# Changing an antibody Fv against an Id-2-related protein

The target was DNA-binding protein inhibitor Id-2-related protein, possibly a single domain of it.

Target (residues written without a prefix): MSLTPELVAELEVLALFPLDSSQEGLKIHQTAAPKHIAAAQRLFDKDLTDQPDGGYLTSLGRDAAQNVQTVLTILREQETA

Starting Fv (heavy chain H: and light chain L:, each numbered sequentially): VH: QVQLQQPGAELVRPGASVKLSCKASGYTSNFLVINWFKQRPDQGLEWIGRIEAYSGEAHYNQKFKDKAILTVDRSSSTAYMQLSSLTSEDSAVYYCTRWVVPEETYSYVGYWGQGTSVTVSS VL: DVVMTQTPLSLPVSLGDQASISCRSSQTLLSSAGDNYLHWYLQKPGQSPKLLIYKASNRASGVPDRFSGSGSGTDFTLKISRVEAEDLGVYFCSQRLGFSQTFGGGTKLEIK

Structure prediction before any mutation:
Amino acid sequence: MSLTPELVAELEVLALFPLDSSQEGLKIHQTAAPKHIAAAQRLFDKDLTDQPDGGYLTSLGRDAAQNVQTVLTILREQETA
Amino acid sequence: QVQLQQPGAELVRPGASVKLSCKASGYTSNFLVINWFKQRPDQGLEWIGRIEAYSGEAHYNQKFKDKAILTVDRSSSTAYMQLSSLTSEDSAVYYCTRWVVPEETYSYVGYWGQGTSVTVSS
Amino acid sequence: DVVMTQTPLSLPVSLGDQASISCRSSQTLLSSAGDNYLHWYLQKPGQSPKLLIYKASNRASGVPDRFSGSGSGTDFTLKISRVEAEDLGVYFCSQRLGFSQTFGGGTKLEIK
Repeated sequence: MSLTPELVAELEVLALFPLDSSQEGLKIHQTAAPKHIAAAQRLFDKDLTDQPDGGYLTSLGRDAAQNVQTVLTILREQETA
Repeated sequence: QVQLQQPGAELVRPGASVKLSCKASGYTSNFLVINWFKQRPDQGLEWIGRIEAYSGEAHYNQKFKDKAILTVDRSSSTAYMQLSSLTSEDSAVYYCTRWVVPEETYSYVGYWGQGTSVTVSS
Repeated sequence: DVVMTQTPLSLPVSLGDQASISCRSSQTLLSSAGDNYLHWYLQKPGQSPKLLIYKASNRASGVPDRFSGSGSGTDFTLKISRVEAEDLGVYFCSQRLGFSQTFGGGTKLEIK
């Protein structure tokens, strides 16, 4: 399994979602990096979010975002240890 | 081969309920999001709602929130729609559908069941 | 809700003619990434709908190149350059700019 630039951008956007609040969403503004604007739309196309510019995570989207953020936390902690 | 299998017809009485099934087979059985549509002659297609098989979470068109209940049985890869308090306005063909956007192509691939014709007759 | 208005409701043609179907949405379907969330379907008699064009202008797999989609924002057009007998049926436009999906009323393409 290889990570394409498109997939990496999608993971980066998933990592931005607030998971501490069930009432918050995410909006990728038109001034964001083009790769993230496109990635946000691909997440919506994959049914991970409810709007092309972010919005709220679906249930599968929440699981994906949590897994991404958990993995990043683990990797970053190993780096500092 | 990927299939969304629906029964062909249901004949029901006014005031009754009916539970329509949509069985996914093949590679589409994992992580299903199933959308449901109603089609009456000369009325076109109406979106009823969607259900995520992963969680059982459903989202509904406001028009149908008191008419339809979406459920899913992950172990059998089968989605269900229960229609209640049936009237002649509920006589229609009901489709289940699934969308995929394969990573390699980024093109939509839409799978549609054959539809279930529900007839509500007195 | 996004209202989809489709014209004409009936389009009688002779085989070999060009056909043109219009679809208008009550709000823009253009995303920040520059894609239009407008799709076209063909429903042949006795069959379920089949995706023809996605995101306004992209042909689905296996769709002949005589089908083309165009437009942006709120106004969209489906063209068939040379109608064949297999093209007869009802055409729908739809939007999916969120979970909610709405359809145009349909255009019946039929032999005159």

Every structure and binding outcome here was computed, not measured.

## L:F99R

The change L:F99R, in CDR-L3, was predicted to destabilize the complex severely relative to the starting design, which served as the reference. L:F99 had rested against the target's D50 and T58. Arginine might seem a natural partner for an aspartate, but the mutant could not be placed on the target with confidence. This surface may suit a flat ring better than a flexible, charged chain.

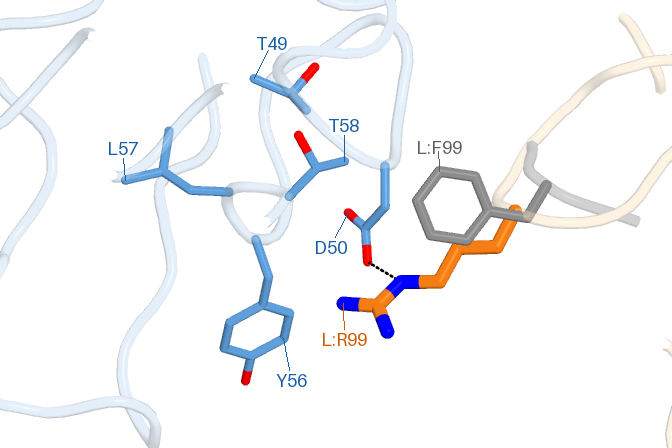
L:F99R near T49, D50, Y56, L57 and T58, with the old side chain in gray, the new one in orange and target residues in blue. Only one of the repeated predictions is pictured each time, with dashes for its possible hydrogen bonds; some don't hold up in repeat predictions, and the text doesn't count them.

## H:Y108L and L:L97M

Together, H:Y108L and L:L97M were predicted to stabilize the complex, and this mutant became the reference. In CDR-H3, leucine gave up the tyrosine's hydrogen bond to D45 and found no consistent partner. In CDR-L3, methionine settled against P52, where leucine had only grazed F44 and P52. Nearby, L:A33 gained contact with I37, while H:E52 lost its bond to the L60 backbone. A flexible methionine may fit the proline ring well, though this mutant alone could not apportion the credit.

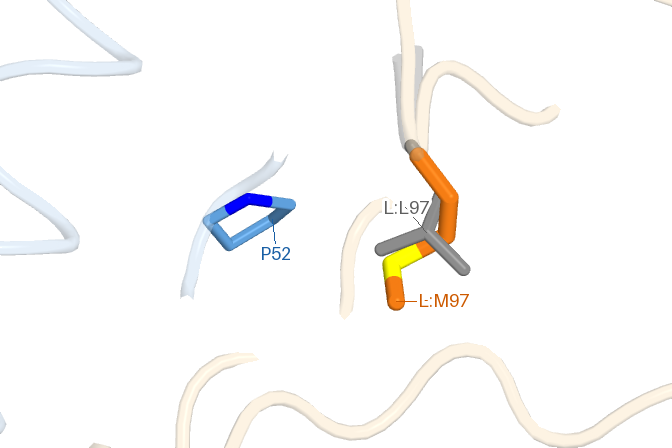
L:L97M beside the target's P52.

## H:Y106N and L:F99L

Pairing H:Y106N with L:F99L was predicted to destabilize the complex. The CDR-H3 tyrosine had lain against R42 and K46, whereas asparagine reached only R42. Likewise, L:L99 kept D50 but let go of T58. Contacts shifted elsewhere too, with H:L32 replacing H:F31 against L60. Both changes traded an aromatic ring for something smaller, so reduced surface coverage was a plausible cause, and either could have been responsible.

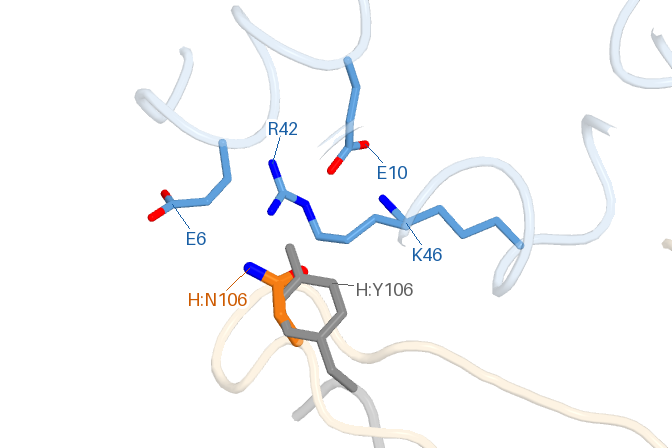
H:Y106N with the target's E6, E10, R42 and K46.

## H:N30I and L:F99L

A mutant carrying H:N30I and L:F99L was also predicted to destabilize the complex. Position H:30, in CDR-H1, had no lasting contact as either asparagine or isoleucine. L:L99 again held D50 without T58, and L:A33 slipped off I37. A second setback pointed toward the missing phenylalanine, although an indirect effect of H:I30 on its loop remained possible.

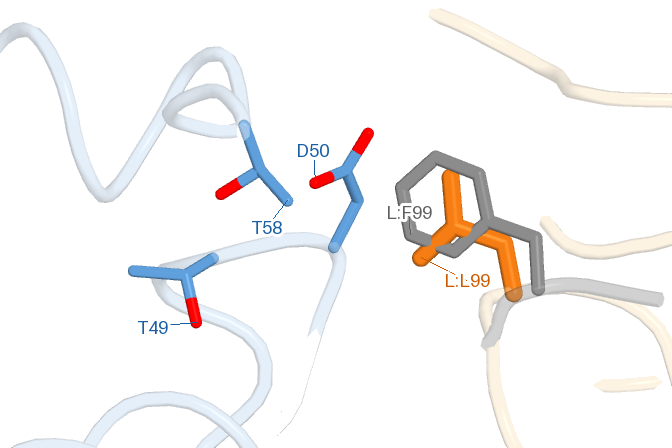
L:F99L among the target's T49, D50 and T58.

## L:D35I

On its own, L:D35I in CDR-L1 was predicted to destabilize the complex. Aspartate had both touched Q41 and hydrogen-bonded to it. Isoleucine preserved the touch, but its hydrocarbon side chain could not accept a bond from the glutamine amide. H:E52 and H:S55 also lost their bonds to S59, and new ones from H:E57 to S59 and L:S32 to D53 apparently did not compensate.

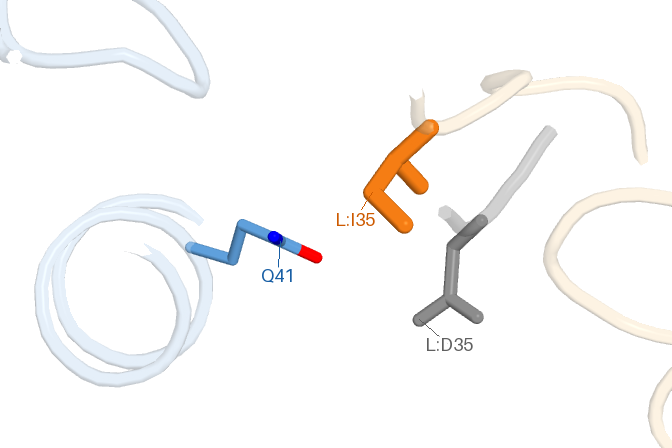
L:D35I next to the target's Q41.

## L:M97L

Restoring leucine with L:M97L was predicted to destabilize the complex strongly. Both side chains lay against P52, and otherwise a hydrogen bond to S59 merely passed from H:E52 to H:E57. The contacts did not account for so large a loss. Still, the result suggested that methionine had contributed to the earlier gain with H:Y108L.

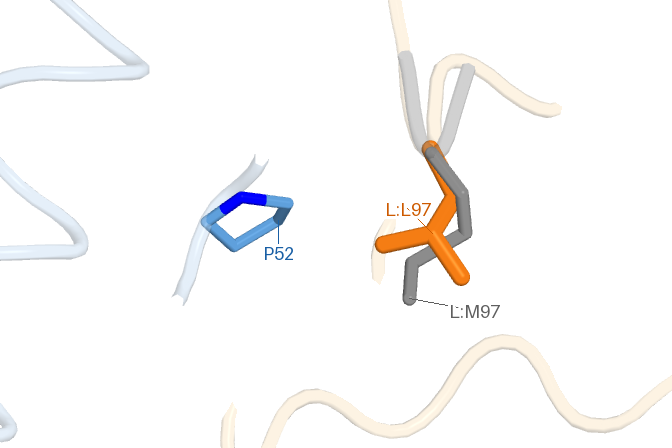
L:M97L at the target's P52.

## H:V33Y

With H:V33Y in CDR-H1, the prediction was a sharply destabilized complex. Valine had sat against D47, the aspartate that formed salt bridges with H:R50 and L:R96 in the starting design. The tyrosine mutant yielded no reliable binding arrangement. Its much larger ring probably lacked room beside this charged cluster.

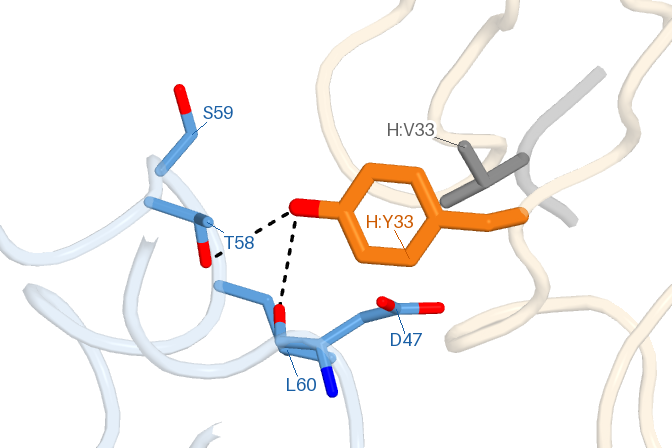
H:V33Y with the target's D47, T58, S59 and L60.

## H:Y54R

H:Y54R, in CDR-H2, was predicted to leave the stability of the complex about the same, so the reference kept its tyrosine. That residue had spread across S59, L60 and D63 and hydrogen-bonded to D63. Arginine concentrated on D63, lying against it and forming a salt bridge, while H:E52 rearranged around S59 and L60. The charge pairing seemed to repay the lost coverage and no more.

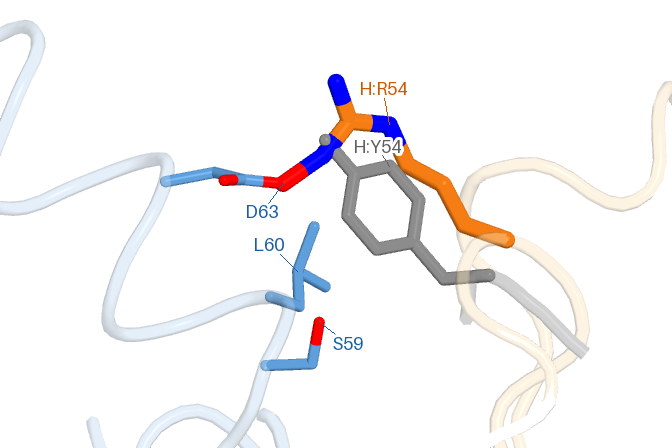
H:Y54R alongside the target's S59, L60 and D63.

## L:A33N

A large destabilization of the complex was predicted for L:A33N. The alanine's methyl group, in CDR-L1, had nestled against I37 and Q41 on a target helix. With asparagine there, no trustworthy model of the complex emerged. A larger, polar amide would likely crowd this spot and shed water without finding a good partner.

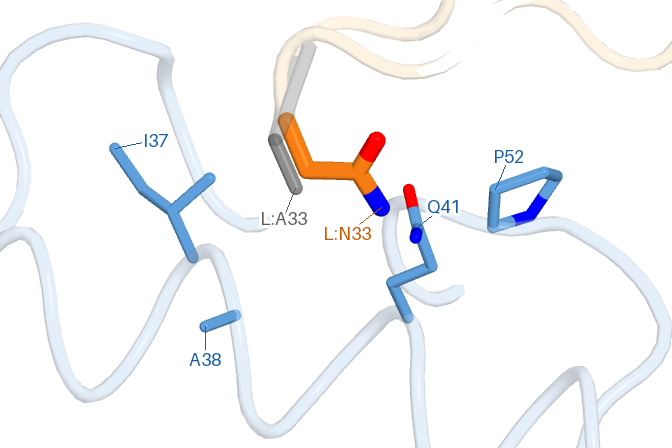
L:A33N laid onto the earlier design's pose, near the target's I37, A38, Q41 and P52.

## H:G110D and L:F99L

Combining H:G110D with L:F99L was predicted to destabilize the complex markedly. Neither glycine nor aspartate at H:110, in CDR-H3, made regular contact with the target. Once more, L:L99 retained only D50 and L:A33 left I37. This mutant fared worse than the other L:F99L pairs, hinting that the added negative charge was unwelcome near the base of the loop, but neither change was tested alone.

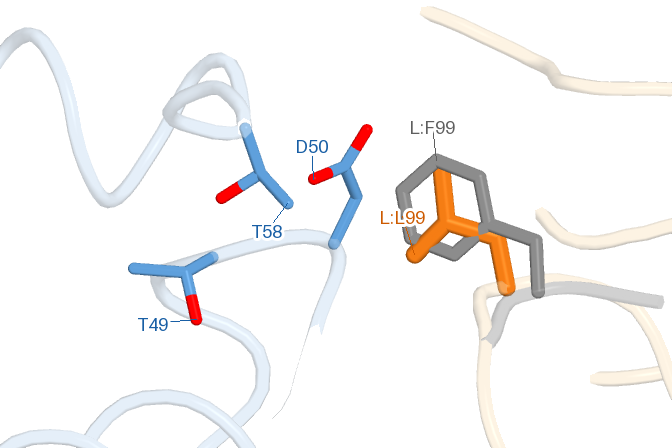
L:F99L shown with the target's T49, D50 and T58.

## H:E52A and L:S32T

The double change H:E52A and L:S32T was predicted to destabilize the complex. In CDR-H2, glutamate had hydrogen-bonded to the side chain and backbone of S59. Alanine only brushed D47, and the neighboring bond from H:S55 to S59 disappeared as well. In CDR-L1, threonine skimmed I28, H29, Q30 and D53, much as serine had skimmed I37 and D53. Dismantling the bonds around S59 was the likelier cause, though the two effects could not be separated.

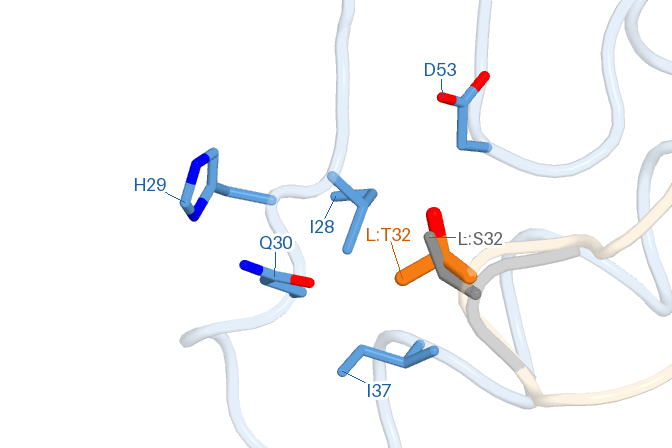
L:S32T near the target's I28, H29, Q30, I37 and D53.

## H:E57D

Shortening a CDR-H2 side chain with H:E57D was predicted neither to stabilize nor to destabilize the complex appreciably, and the reference stood. Glutamate had formed a salt bridge with R62. Aspartate instead hydrogen-bonded to S59, while H:E52 lost a bond to that serine. The salt bridge thus appeared dispensable, as such pairs often are when exposed to water.

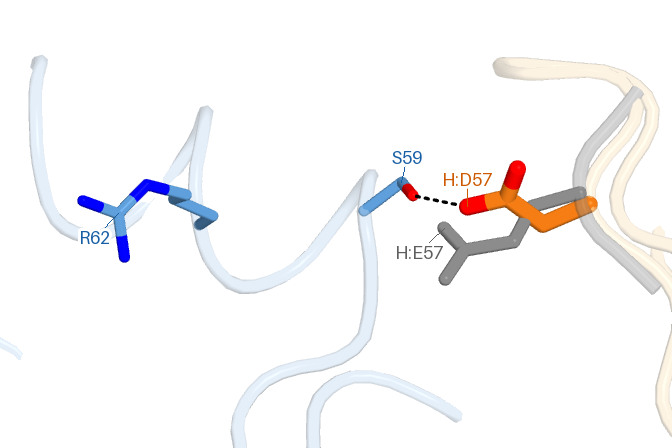
H:E57D with the target's S59 and R62.

## L:S32L

L:S32L was predicted to stabilize the complex, making this mutant the new reference. Serine had scarcely reached I37 and D53. Leucine extended to I28, H29 and Q30 in a target loop and to I37 on the adjoining helix, at no cost to other contacts. Its longer nonpolar side chain probably covered surface that serine, and threonine in the earlier pair, had been too short to bury.

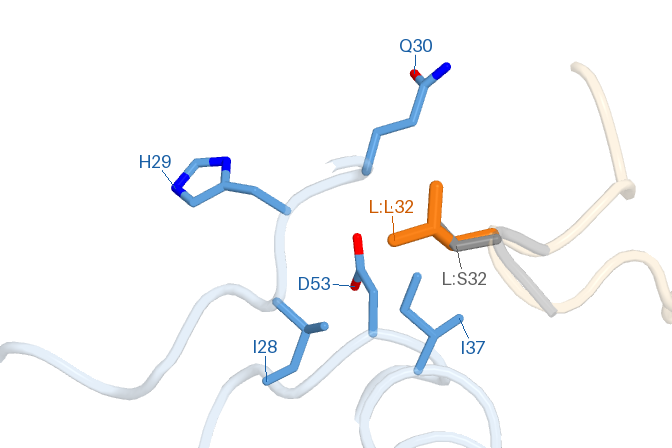
L:S32L among the target's I28, H29, Q30, I37 and D53.

## L:M97L alongside L:L32

Made in the reference that now carried L:L32, L:M97L was predicted to have little effect on the stability of the complex, and methionine stayed. Either residue lay against P52, with nothing else altered. The same change had been very costly before. Perhaps the added hold of L:L32 made the fit at P52 less critical, but the contacts offered no direct explanation.

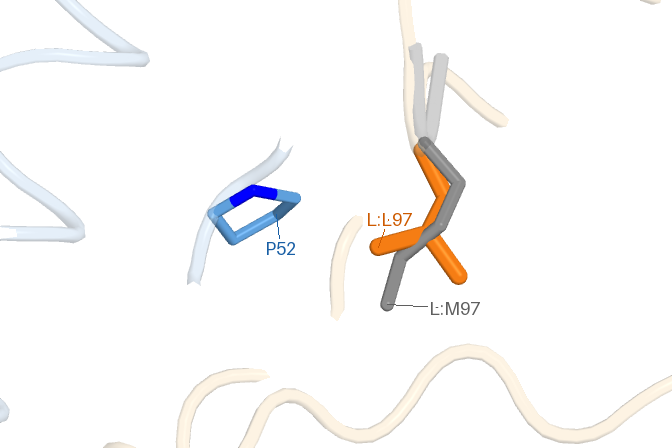
L:M97L against the target's P52.

## H:E57F and L:K55G

The mutant with H:E57F and L:K55G was predicted to destabilize the complex greatly. Phenylalanine surrendered the salt bridge to R62 and made only glancing contact with S59. Glycine, in CDR-L2, removed the lysine's salt bridge to D45. H:L108, which touched D45 in the reference, came away too, and L:L32 left I28 and I37. Since H:E57D had lost the R62 pairing harmlessly, suspicion fell on L:K55G, although the bulky phenylalanine could also have hurt.

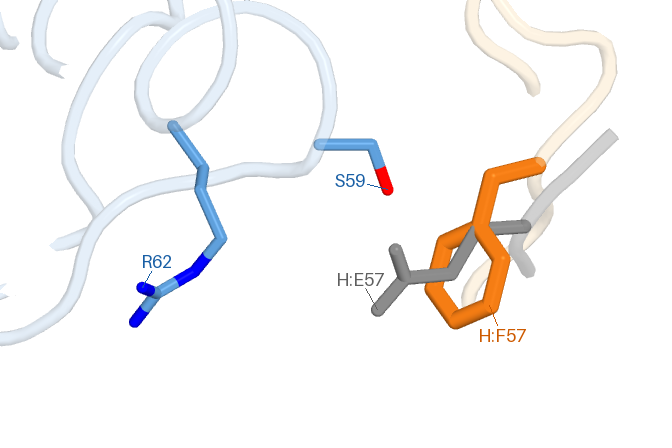
H:E57F near the target's S59 and R62.

## L:S31H

For L:S31H in CDR-L1, the complex was predicted to be heavily destabilized. Serine had hydrogen-bonded to Q41. Histidine lay against Q41 and P52 and bonded to the P52 backbone instead. However, L:L32 lost I28 and I37, and L:A33 lost I37. The ring may have wedged the loop away from the target, so a residue could gain contacts while the design as a whole suffered.

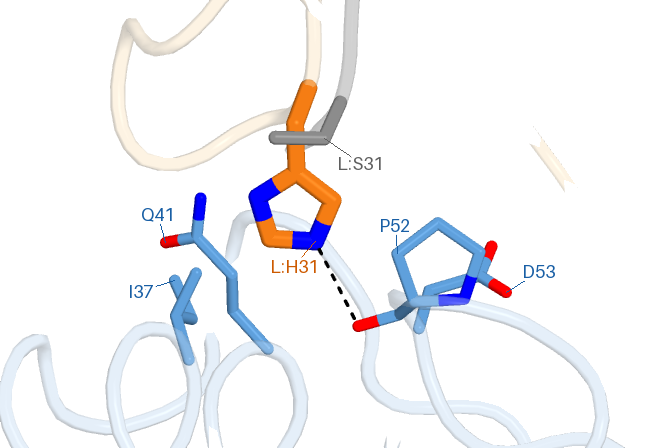
L:S31H with the target's I37, Q41, P52 and D53.

## H:G110H

H:G110H was predicted to stabilize the complex and was carried forward into the reference. Histidine, like glycine, had no persistent contact with the target, and L:L32 actually lost I28 and I37, so the contacts did not explain the gain. Replacing a flexible glycine might have steadied CDR-H3. If so, the choice of side chain probably mattered, because the mutant with aspartate here had done poorly.

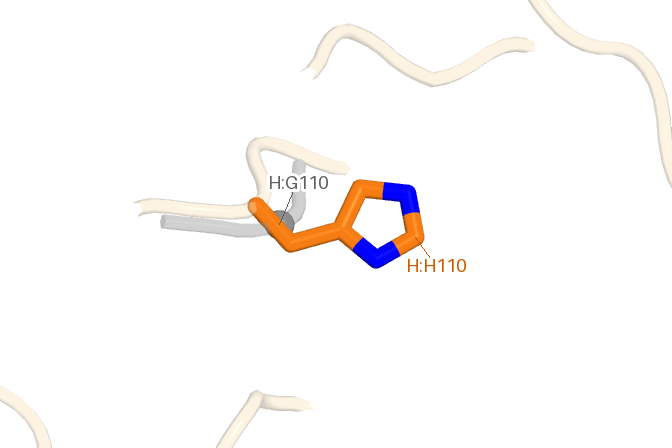
H:G110H, with no target residue close enough to be drawn.

## H:R50K and L:A33S

Two conservative changes, H:R50K and L:A33S, were together predicted to destabilize the complex substantially. Lysine, in CDR-H2, kept the salt bridge to D47. Serine replaced the alanine's snug contact with I37 and Q41 by a hydrogen bond to Q41. L:D35 no longer rested on Q41, H:Y106 left K46, and a bond to S59 moved from H:E52 to H:E57. The result echoed L:A33N in suggesting a dislike of polar groups there, but lysine might also have been a poor substitute for arginine's broad, flat tip.

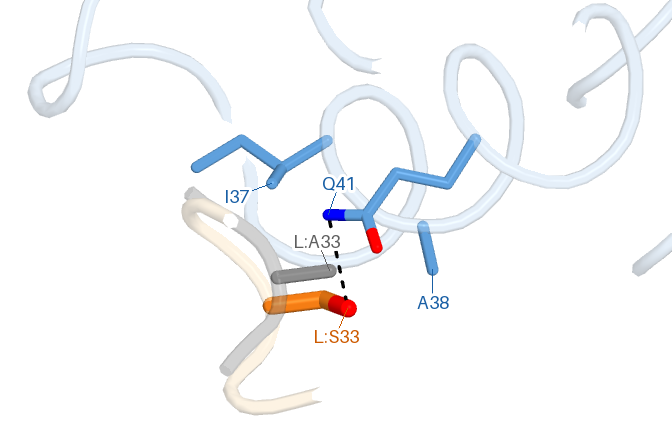
L:A33S beside the target's I37, A38 and Q41.

## The resulting design

The best design carried H:Y108L, H:G110H, L:S32L and L:L97M. It was predicted to form a far more stable complex than the starting Fv, with moderate confidence in the modelled interface.

Its sequence: VH: QVQLQQPGAELVRPGASVKLSCKASGYTSNFLVINWFKQRPDQGLEWIGRIEAYSGEAHYNQKFKDKAILTVDRSSSTAYMQLSSLTSEDSAVYYCTRWVVPEETYSLVHYWGQGTSVTVSS VL: DVVMTQTPLSLPVSLGDQASISCRSSQTLLSLAGDNYLHWYLQKPGQSPKLLIYKASNRASGVPDRFSGSGSGTDFTLKISRVEAEDLGVYFCSQRMGFSQTFGGGTKLEIK

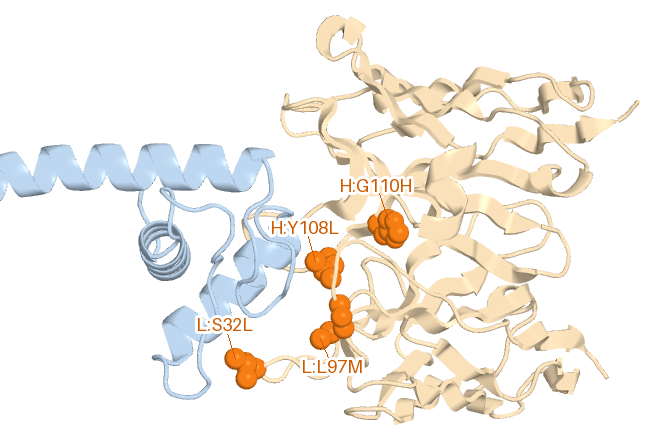
The whole final complex, with the target in pale blue, the binder in pale orange and side chains that differ from the start as orange spheres.

## What the predictions favored against this target

At the center of the site, the predictions favored positive partners for the target's aspartates: L:K55 for D45, and H:R50 and L:R96 for D47, with a compact H:V33 alongside. L:Y37, never varied, spanned Q41, F44, D45 and P52. Aromatic side chains were favored at L:99, against D50 and T58, and more tentatively at H:106, against E6, R42 and K46.

Around Q41, the preferred pattern was small hydrogen-bonding residues at L:31 and L:35, with alanine at L:33 against I37. Larger nonpolar side chains suited L:32, where leucine ended up against Q30 and D53, and L:97, where methionine's advantage at P52 depended on the rest of the design. Histidine at H:110 helped without touching the target.

The helix bearing S59 and D63 was more forgiving. It appeared to want hydrogen-bonding partners for S59, such as H:E52 and H:S55, but accepted tyrosine or arginine at H:54 and either acidic residue at H:57.

The predictions argued against extra bulk at H:V33, L:S31 and L:A33, against arginine at L:99, and against removing the polar group of L:D35. Shrinking L:F99 or H:Y106, stripping H:E52 or L:K55, and placing aspartate at H:110 also looked unfavorable, though each was seen only together with another change.